Target, galactose oxidase from Gigaspora rosea (possibly a single domain of it): MPVGVNLGTCVSTPDNSIIFLIGGRMTSTSTAVYKFDPISLQLTIPIINGFNNSFINRNEINAVIDSKGKTYIFCGTDTKTGGTSVGSGNWFYEMSIFDTTSMMWSTLPLPTDVLPRADYTATLLPTGLIIYIGGYIKLTPSSTPTLTSFTDV
Starting binder, a 64-residue minibinder: QSIKKAKNVTLKELMKIVEKAMKEEGGSDEELSEIKSKIRRKARKYGVKSDESLNIQVIEFEEN

In silico complex, binder last:
Amino acid sequence: MPVGVNLGTCVSTPDNSIIFLIGGRMTSTSTAVYKFDPISLQLTIPIINGFNNSFINRNEINAVIDSKGKTYIFCGTDTKTGGTSVGSGNWFYEMSIFDTTSMMWSTLPLPTDVLPRADYTATLLPTGLIIYIGGYIKLTPSSTPTLTSFTDV
Amino acid sequence: QSIKKAKNVTLKELMKIVEKAMKEEGGSDEELSEIKSKIRRKARKYGVKSDESLNIQVIEFEEN
């Protein structure tokens, strides 16, 4: 199985009271975010202001959440599992930010020289730096995705 | 909020960035060691070579 193939990702709020399930193709085509309360075991679809419908079916992502409750999701694809090559879907050239305290969604475009990435791992530092390691990159919009973990280039 | 800086770095350059960042935040030696260990584990999982930069991106944000 290719390294880092994901159905979606999740984050826990800083106080560990709520888990948000983000992205993937496991759910309805009308949402990409579920709210899970681990005490009540309730799974609900939260109202998120500014949600970007292009995020629906986003996979090959891994989110990080900072101490202020802001969740960062870098790029990813809408590649379907089980039927196509990794990274064969549309690639998204953006950082999505989901603020769990205000329930606000925003989308930041990538600077022009930043390559998009999918199926990576992410590490958030206390300073607010985010480190992305591995996965696939897309060198140009028309190019075949490049596996960074297994290539000499 | 906007992306201030995004760059590809080698694993060696990354470790210097991490050390600098953690010292500036007053992080303990134990906290620094834990973060470096986590990064090395992830780098091994993805087969990252020490002089290879395409496998690692560092992103910094700024307030608007």
């Amino acid at each position: 199985m290719p390294v880092g193939v994901n159905l979606g990702t999740c984050v826990s709020t800083p106080d560990n009271s709520i888990i948000f399930l983000i992205g993937g193709r496991m759910t309805s085509t009308s949402t990409a975010v579920y709210k899970f309360d681990p005490i009540s075991l309730q799974l609900t679809i939260p109202i998120i202001n500014g949600f970007n419908n292009s995020f629906i079916n986003r996979n090959e992502i891994n989110a990080v959440i900072d101490s202020k409750g802001k969740t960062y999701i870098f790029c990813g694809t809408d590649t379907k599992t089980g039927g196509t090559s990794v990274g064969s879907g549309n690639w998204f050239y953006e950082m999505s930010i989901f603020d769990t305290t205000s329930m606000m969604w925003s989308t930041l475009p990538l600077p022009t020289d930043v390559l998009p990435r999918a199926d990576y791992t992410a590490t958030l530092l206390p300073t607010g730096l985010i480190i992305y390691i591995g996965g696939y990159i897309k060198l140009t919009p028309s190019s075949t995705p490049t596996l960074t973990s297994f290539t000499d280039v | 909020q906007s992306i201030k800086k995004a760059k590809n770095v080698t694993l060696k350059e990354l470790m210097k960035i991490v050390e600098k960042a953690m010292k500036e935040e007053g992080g303990s030696d134990e906290e620094l060691s834990e973060i470096k260990s986590k990064i090395r584990r992830k780098a091994r999982k993805y087969g990252v070579k020490s002089d290879e930069s395409l496998n690692i991106q560092v992103i910094e944000f700024e307030e608007n």

Galactose oxidase is a copper enzyme that oxidises the primary alcohol of galactose to an aldehyde. The target site combines strands and loops. Its strand residues include Phe74, Met95, Leu125, Leu129, Ile130, Ile131, Tyr132 and Ile133, which make much of the surface nonpolar. Around them, loops bring in Pro111, Val114, Arg117, Pro126, Thr127, Gly134 and Thr148.

The binder covers this site with two strands, two helices and the loops between them. In its second strand, Gln57 and Ile59 pair through their backbones with target Tyr132 and Ile130, while Ile56, Val58 and Phe61 add nonpolar contacts. The helices lie over Thr121 to Thr127 and the neighbouring isoleucines. Both the structures and the binding changes described here are computed, not measured: a model scores predicted interfaces.

## Candidate 1: Ser53Arg

The swap places arginine at position 53, in the loop before the binder's second strand. Predicted binding is stronger than for the starting design, so Ser53Arg enters the parent sequence.

The contacts don't explain the gain. Neither Ser53 nor Arg53 has a steady partner on the target, and the one recorded difference is a loss: the Tyr46 side chain no longer hydrogen-bonds to the backbone of target Asp119. Arginine adds a positive charge to the loop, but no target residue can be named as its partner.

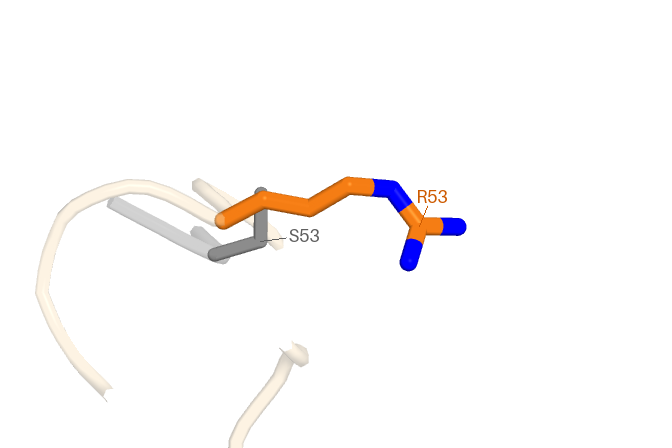
Close-up of Ser53Arg, with the old side chain in gray and the new one in orange; no target residue, which would be blue, is close enough to be drawn. In every panel, a dashed line is a polar contact in that particular model; the text goes by what most predictions agree on, which may be fewer bonds.

## Candidate 2: Glu25Lys

Here lysine replaces glutamate at position 25 in the first helix. Predicted binding is essentially unchanged, and the parent sequence stays as it is.

Glu25 rests against target Thr127, and Lys25 does the same. Elsewhere, binder Val18 picks up a contact with Leu125. The swap reverses a charge, yet Thr127 is polar and uncharged, which may be why the model shows little preference between the two side chains.

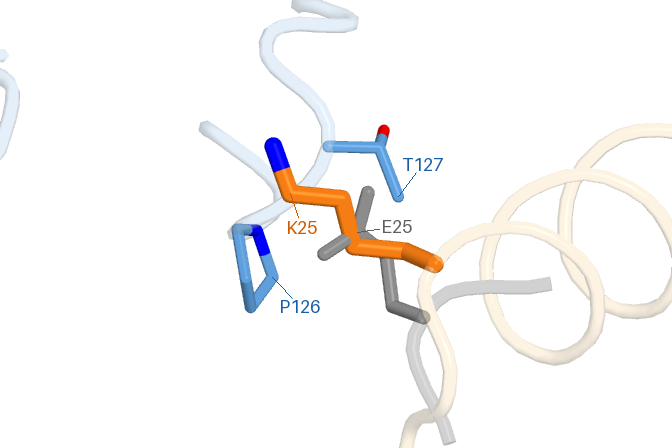
Close-up of Glu25Lys beside target residues Pro126 and Thr127.

## Candidate 3: Ile56Met

Position 56 lies in the second strand, and this swap turns its isoleucine into methionine. The modelled interface deteriorates, and isoleucine is retained.

Both side chains lie against target Ile133, so the main contact survives. What disappears is next door, where Gln57 no longer rests against Arg117. Methionine is nonpolar too, so polarity can't account for the loss; its longer, more flexible chain may simply suit this spot less well than isoleucine.

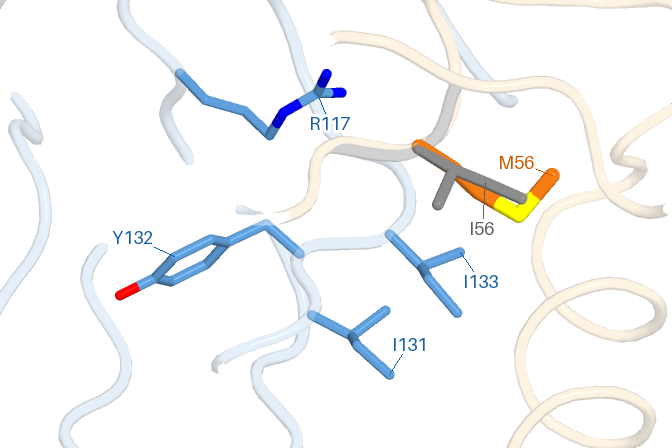
Close-up of Ile56Met, with target residues Arg117, Ile131, Tyr132 and Ile133.

## Candidate 4: Ala6Val

This swap enlarges the alanine at position 6, in the first strand, to valine. The model sees no real change in binding, and the parent sequence carries on with alanine.

Ala6 touches target Val114, and Val6 keeps that contact. Around it, the Asn55 side chain gains a hydrogen bond to the backbone of Ser149, while binder Ile39 loses its contact with Ile131. Valine is the larger nonpolar group, but the extra bulk appears to bring no new partner within reach.

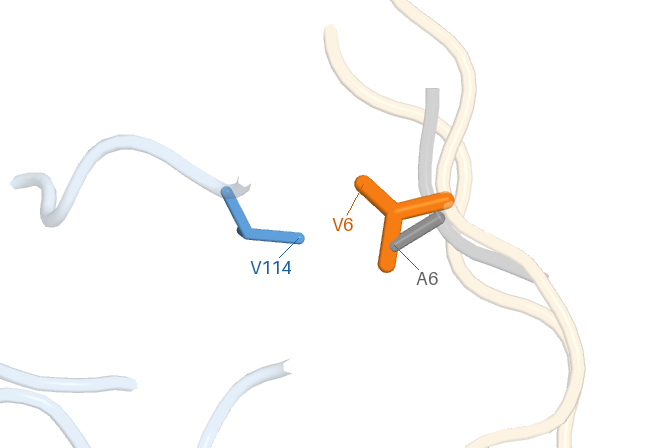
Close-up of Ala6Val facing target residue Val114.

## Candidate 5: Asn55Tyr

The loop residue Asn55, just ahead of the second strand, becomes tyrosine. Predicted binding stays about the same, so asparagine remains in the parent sequence.

The backbone pairing between position 55 and target Gly134 is kept, as is the contact with Thr148. Several neighbours do lose ground: Ile35 leaves Pro126, Ile39 leaves Ile131, and Lys42 drops its hydrogen bond to Thr121. Tyrosine is much larger than asparagine but still carries a polar group, which may help this loop position tolerate it.

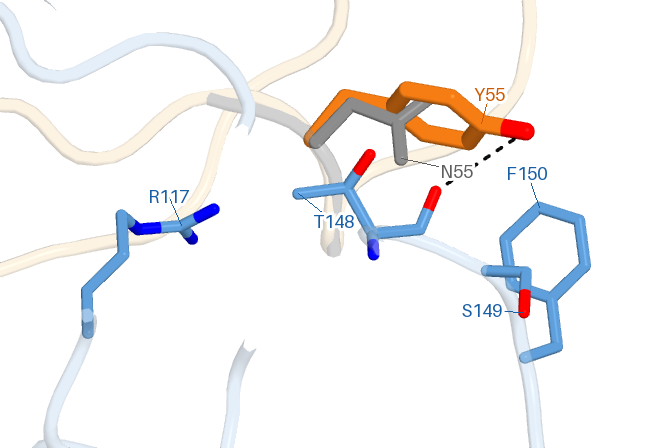
Close-up of Asn55Tyr near target residues Arg117, Thr148, Ser149 and Phe150.

## Candidate 6: Lys38Arg

At position 38, in the second helix, arginine takes the place of lysine. The swap is predicted to leave binding much as it was, and lysine stays.

Lys38 only grazes target Thr123, and Arg38 does no more. The contact between binder Ile39 and Ile131 is lost. Both side chains are long and positively charged, so a similar result is unsurprising at a position with so little contact.

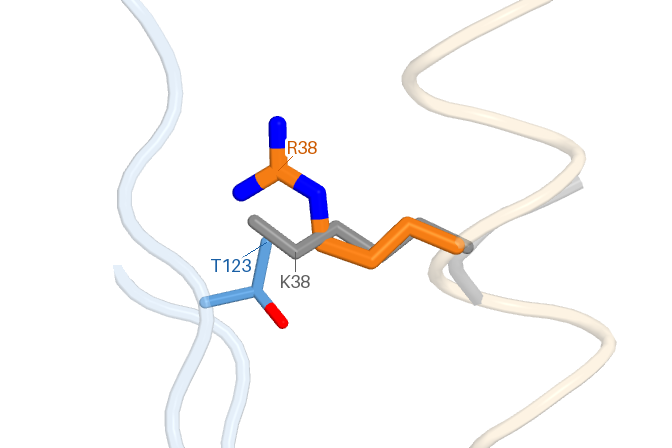
Close-up of Lys38Arg at target residue Thr123.

## Candidate 7: Ile3Arg

Ile3 sits in the first strand, and the swap gives it the long, charged side chain of arginine. Binding is predicted to weaken greatly, and the parent sequence keeps its isoleucine.

Ile3 lies against target Pro111, whereas Arg3 has no steady partner. Binder Lys4 takes up a contact with Pro111, and Tyr46 gains a hydrogen bond to the backbone of Asp119, but Gln1 loses its hydrogen bond to Tyr72. Ile35 and Ile39 also lose their contacts with Pro126 and Ile131. A likely reason is that a charged group is a poor substitute for a nonpolar one beside proline.

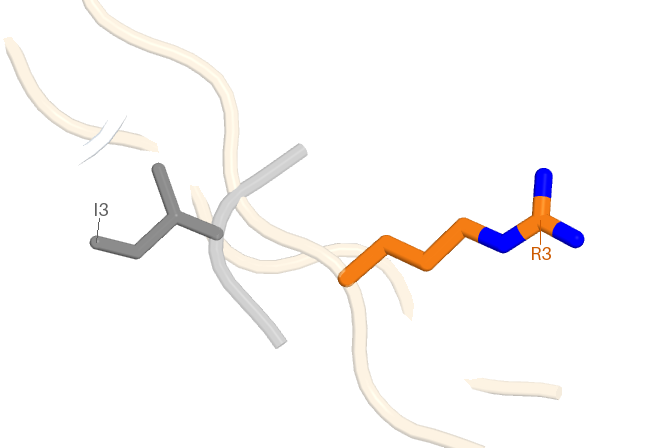
Close-up of Ile3Arg, with the old binder laid onto the new pose; no target residue is close enough to be drawn.

## Candidate 8: Asn55Leu

Position 55 comes up again, this time with leucine in place of asparagine. The modelled interface deteriorates sharply, and the swap is not carried forward.

The local contacts give little warning of this. Leu55 keeps the backbone pairing with target Gly134 and the contact with Thr148, and even adds one with Ser149. Ile35 loses Pro126 and Lys42 loses its hydrogen bond to Thr121, but both losses also accompany the tyrosine swap, which is predicted to be neutral. One possible reading is that this position needs some polarity, which asparagine and tyrosine have and leucine lacks.

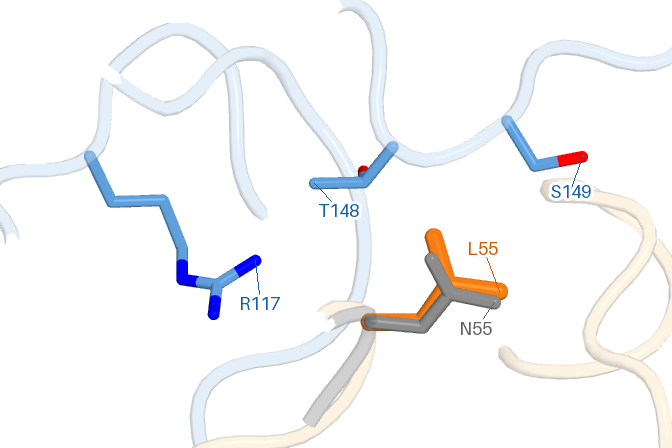
Close-up of Asn55Leu with target residues Arg117, Thr148 and Ser149.

## Candidate 9: Gln57Met

In the second strand, the polar Gln57 is exchanged for methionine. Predicted binding holds about level, and glutamine stays in the parent sequence.

The Gln57 side chain hydrogen-bonds to Arg117 and to the backbone of Leu115, and it also rests against Phe74. Met57 gives up those hydrogen bonds but keeps Phe74 and adds nonpolar contacts with Val114 and Tyr132. The strand's backbone pairing with Tyr132 is intact. The new nonpolar contacts plausibly offset the lost polar ones.

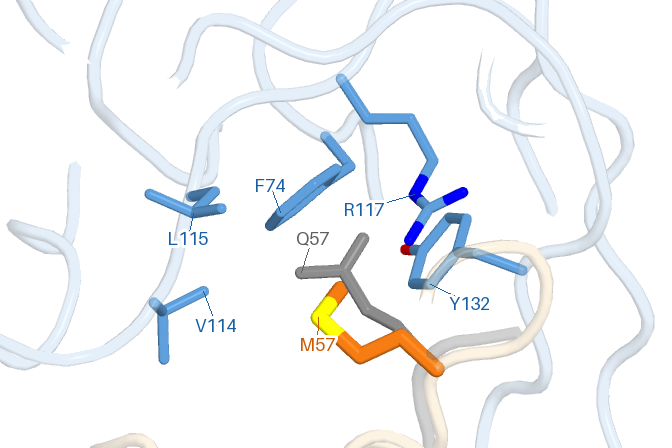
Close-up of Gln57Met among target residues Phe74, Val114, Leu115, Arg117 and Tyr132.

## Candidate 10: Ile56Val

The second-strand residue Ile56 is trimmed to valine, a similar side chain that is slightly smaller. Predicted binding is weaker, and isoleucine again remains.

Val56 still reaches target Ile133, and binder Val18 gains a contact with Leu125, so the contact list shows no loss. Methionine is also predicted to be worse here. Taken together, the two results suggest that the size and shape of isoleucine suit this position, and that simply being nonpolar is not enough.

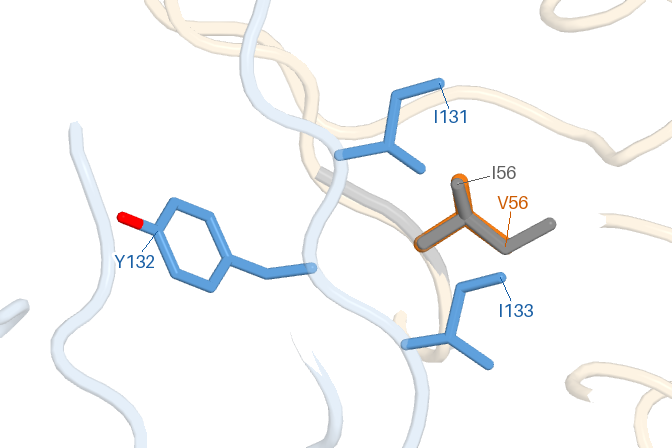
Close-up of Ile56Val by target residues Ile131, Tyr132 and Ile133.

## Candidate 11: Lys42Pro

This swap puts proline in place of Lys42, in the second helix. It is predicted to weaken binding, and the parent sequence is unchanged.

The Lys42 side chain hydrogen-bonds to Thr121, to Thr123 and to the backbone of Ala122. Pro42 keeps a contact with Thr121 and gains one with Ile133, but makes none of those hydrogen bonds. Nearby, Tyr46 exchanges its contact with Thr121 for a hydrogen bond to the backbone of Asp119. The likely cost is the loss of lysine's polar, charged group, which proline cannot replace.

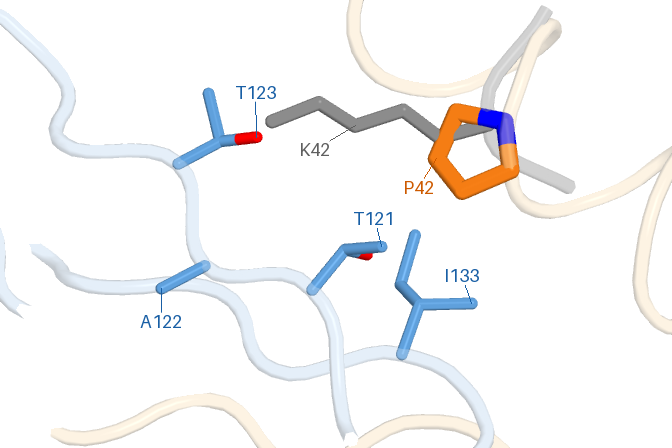
Close-up of Lys42Pro with target residues Thr121, Ala122, Thr123 and Ile133.

## Candidate 12: Ile59Ser

Ile59, in the second strand, becomes the small, polar serine. The predicted loss of binding is large, and the parent sequence keeps isoleucine.

Ile59 lies among target Phe74, Met95 and Tyr132, and Ser59 touches none of them. Only the backbone pairing with Ile130 remains. New contacts from Ile3 to Leu110 and from Gln57 to Tyr132 do not make up the difference, and the hydrogen bonds from Gln1 to Tyr72 and from Lys42 to Thr121 are gone. Serine is probably too small and too polar to fill a nonpolar spot.

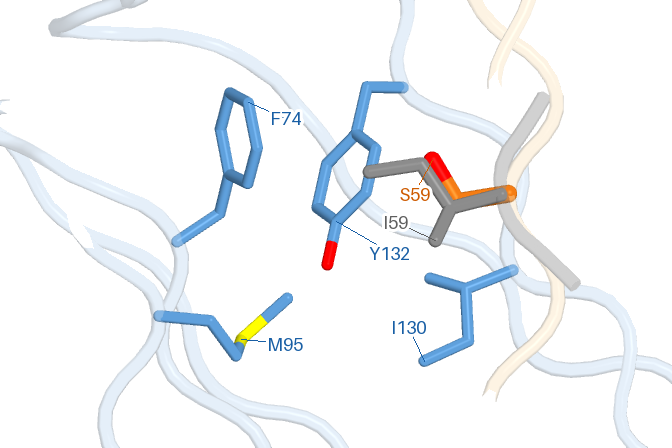
Close-up of Ile59Ser within target residues Phe74, Met95, Ile130 and Tyr132.

## Candidate 13: Leu54Met

In the loop leading into the second strand, Leu54 is swapped for methionine. The model predicts binding about equal to that of the parent sequence, which keeps leucine.

Met54 retains the contact with target Ile137 and the backbone hydrogen bond to Arg117, and also reaches Leu115. Gly47 and Asn55 gain hydrogen bonds to Thr151 and Ser149, while Ile35 loses Pro126. Leucine and methionine are both nonpolar and similar in size, which fits the small effect.

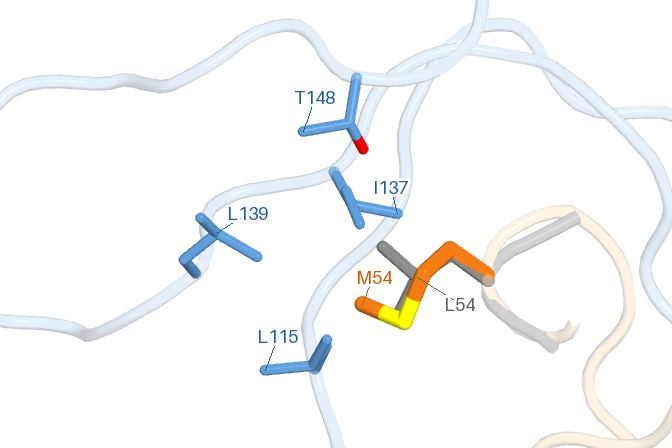
Close-up of Leu54Met near target residues Leu115, Ile137, Leu139 and Thr148.

## Candidate 14: Ile35Met

The swap replaces Ile35, in the second helix, with methionine. Predicted binding is stronger, and Ile35Met joins Ser53Arg in the parent sequence.

Ile35 touches target Leu125 and Pro126, while Met35 keeps only Leu125. The first helix, however, gains contacts: Val18 and Ala21 now meet Leu125, and Glu25 meets Pro126. Ile39 loses Ile131. Methionine's flexible side chain may let the two helices share this nonpolar patch more fully.

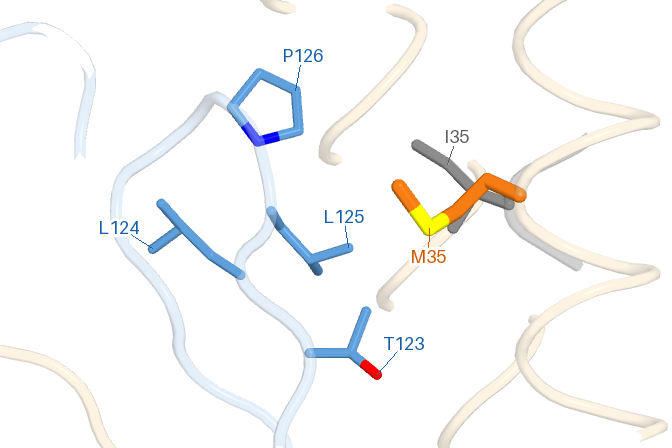
Close-up of Ile35Met against target residues Thr123, Leu124, Leu125 and Pro126.

## Candidate 15: Lys38Leu

Lys38 in the second helix is swapped once more, now for leucine. Predicted binding is again nearly unchanged, and lysine remains.

Like lysine, Leu38 makes only slight contact with target Thr123, and no other contact shifts. Arginine behaves the same way here, so neither charge nor its absence seems to matter much at this position.

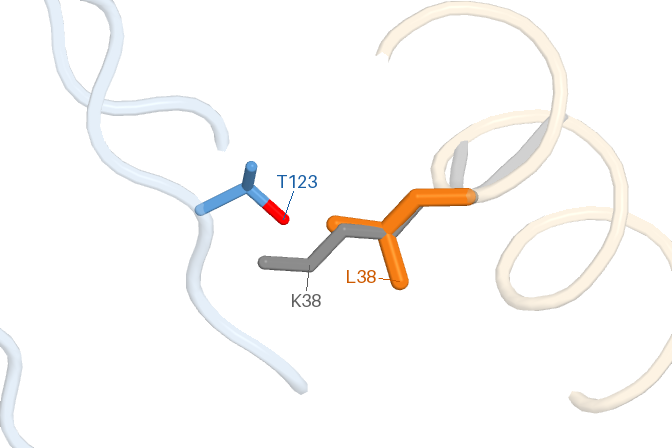
Close-up of Lys38Leu at target residue Thr123.

## Candidate 16: Tyr46Thr

Near the end of the second helix, Tyr46 becomes threonine. The modelled interface deteriorates, and tyrosine stays.

Tyr46 lies across target Thr121, Ile133 and Gly134. Thr46 has no steady contact with the target, and Lys42 also loses its hydrogen bond to Thr121. Threonine is probably too small to cover the surface that the tyrosine ring covers.

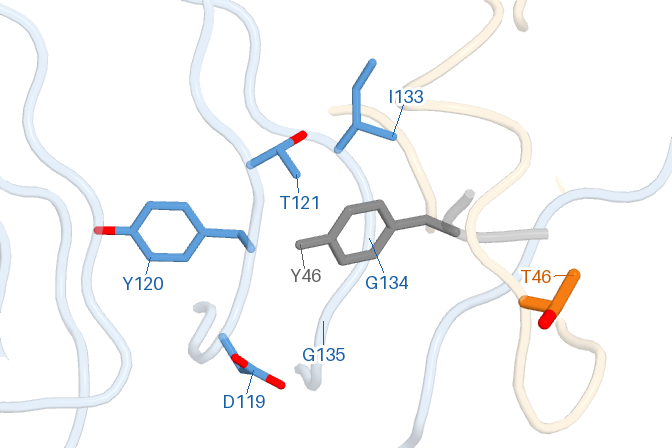
Close-up of Tyr46Thr with target residues Asp119, Tyr120, Thr121, Ile133, Gly134 and Gly135.

## Final design

The best design overall is the starting binder with Ser53Arg and Ile35Met, and its predicted binding is stronger than that of the start.

Final binder: QSIKKAKNVTLKELMKIVEKAMKEEGGSDEELSEMKSKIRRKARKYGVKSDERLNIQVIEFEEN

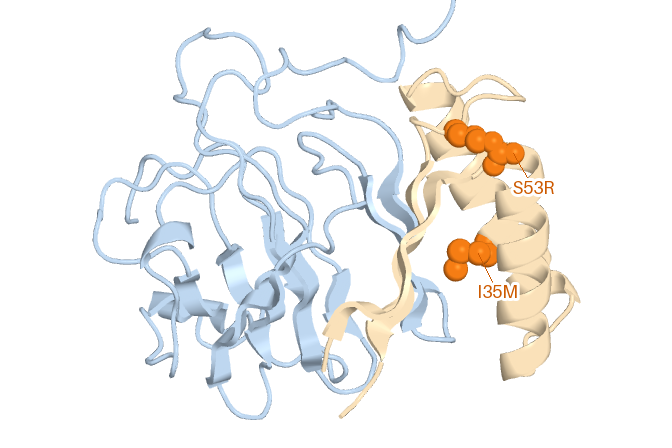
The whole final complex, with the target in pale blue, the binder in pale orange and the side chains at positions 35 and 53 as orange spheres.

## What this target wants from a binder

The predictions favor a nonpolar second strand against the target's own strands. Position 59 needs a sizeable nonpolar side chain among Phe74, Met95 and Tyr132; serine there is predicted to be very costly. Position 56 is more exacting, with isoleucine favored over both valine and methionine. In the first strand, position 3 should stay nonpolar beside Pro111, and arginine is best avoided.

The second helix has mixed needs. Position 42 favors lysine, which hydrogen-bonds around Thr121 to Thr123, over proline. Position 46 favors a broad aromatic residue over threonine, and position 35 favors methionine over isoleucine near Leu125. In the loop, position 55 accepts asparagine or tyrosine but not leucine, for reasons the contacts leave open.

Other positions are more forgiving of the swaps tried: valine at 6, lysine at 25, arginine or leucine at 38, methionine at 54 and methionine at 57 all leave predicted binding about level. Arginine at 53 is favored over serine, but with no visible partner on the target it is a weaker basis for a general rule.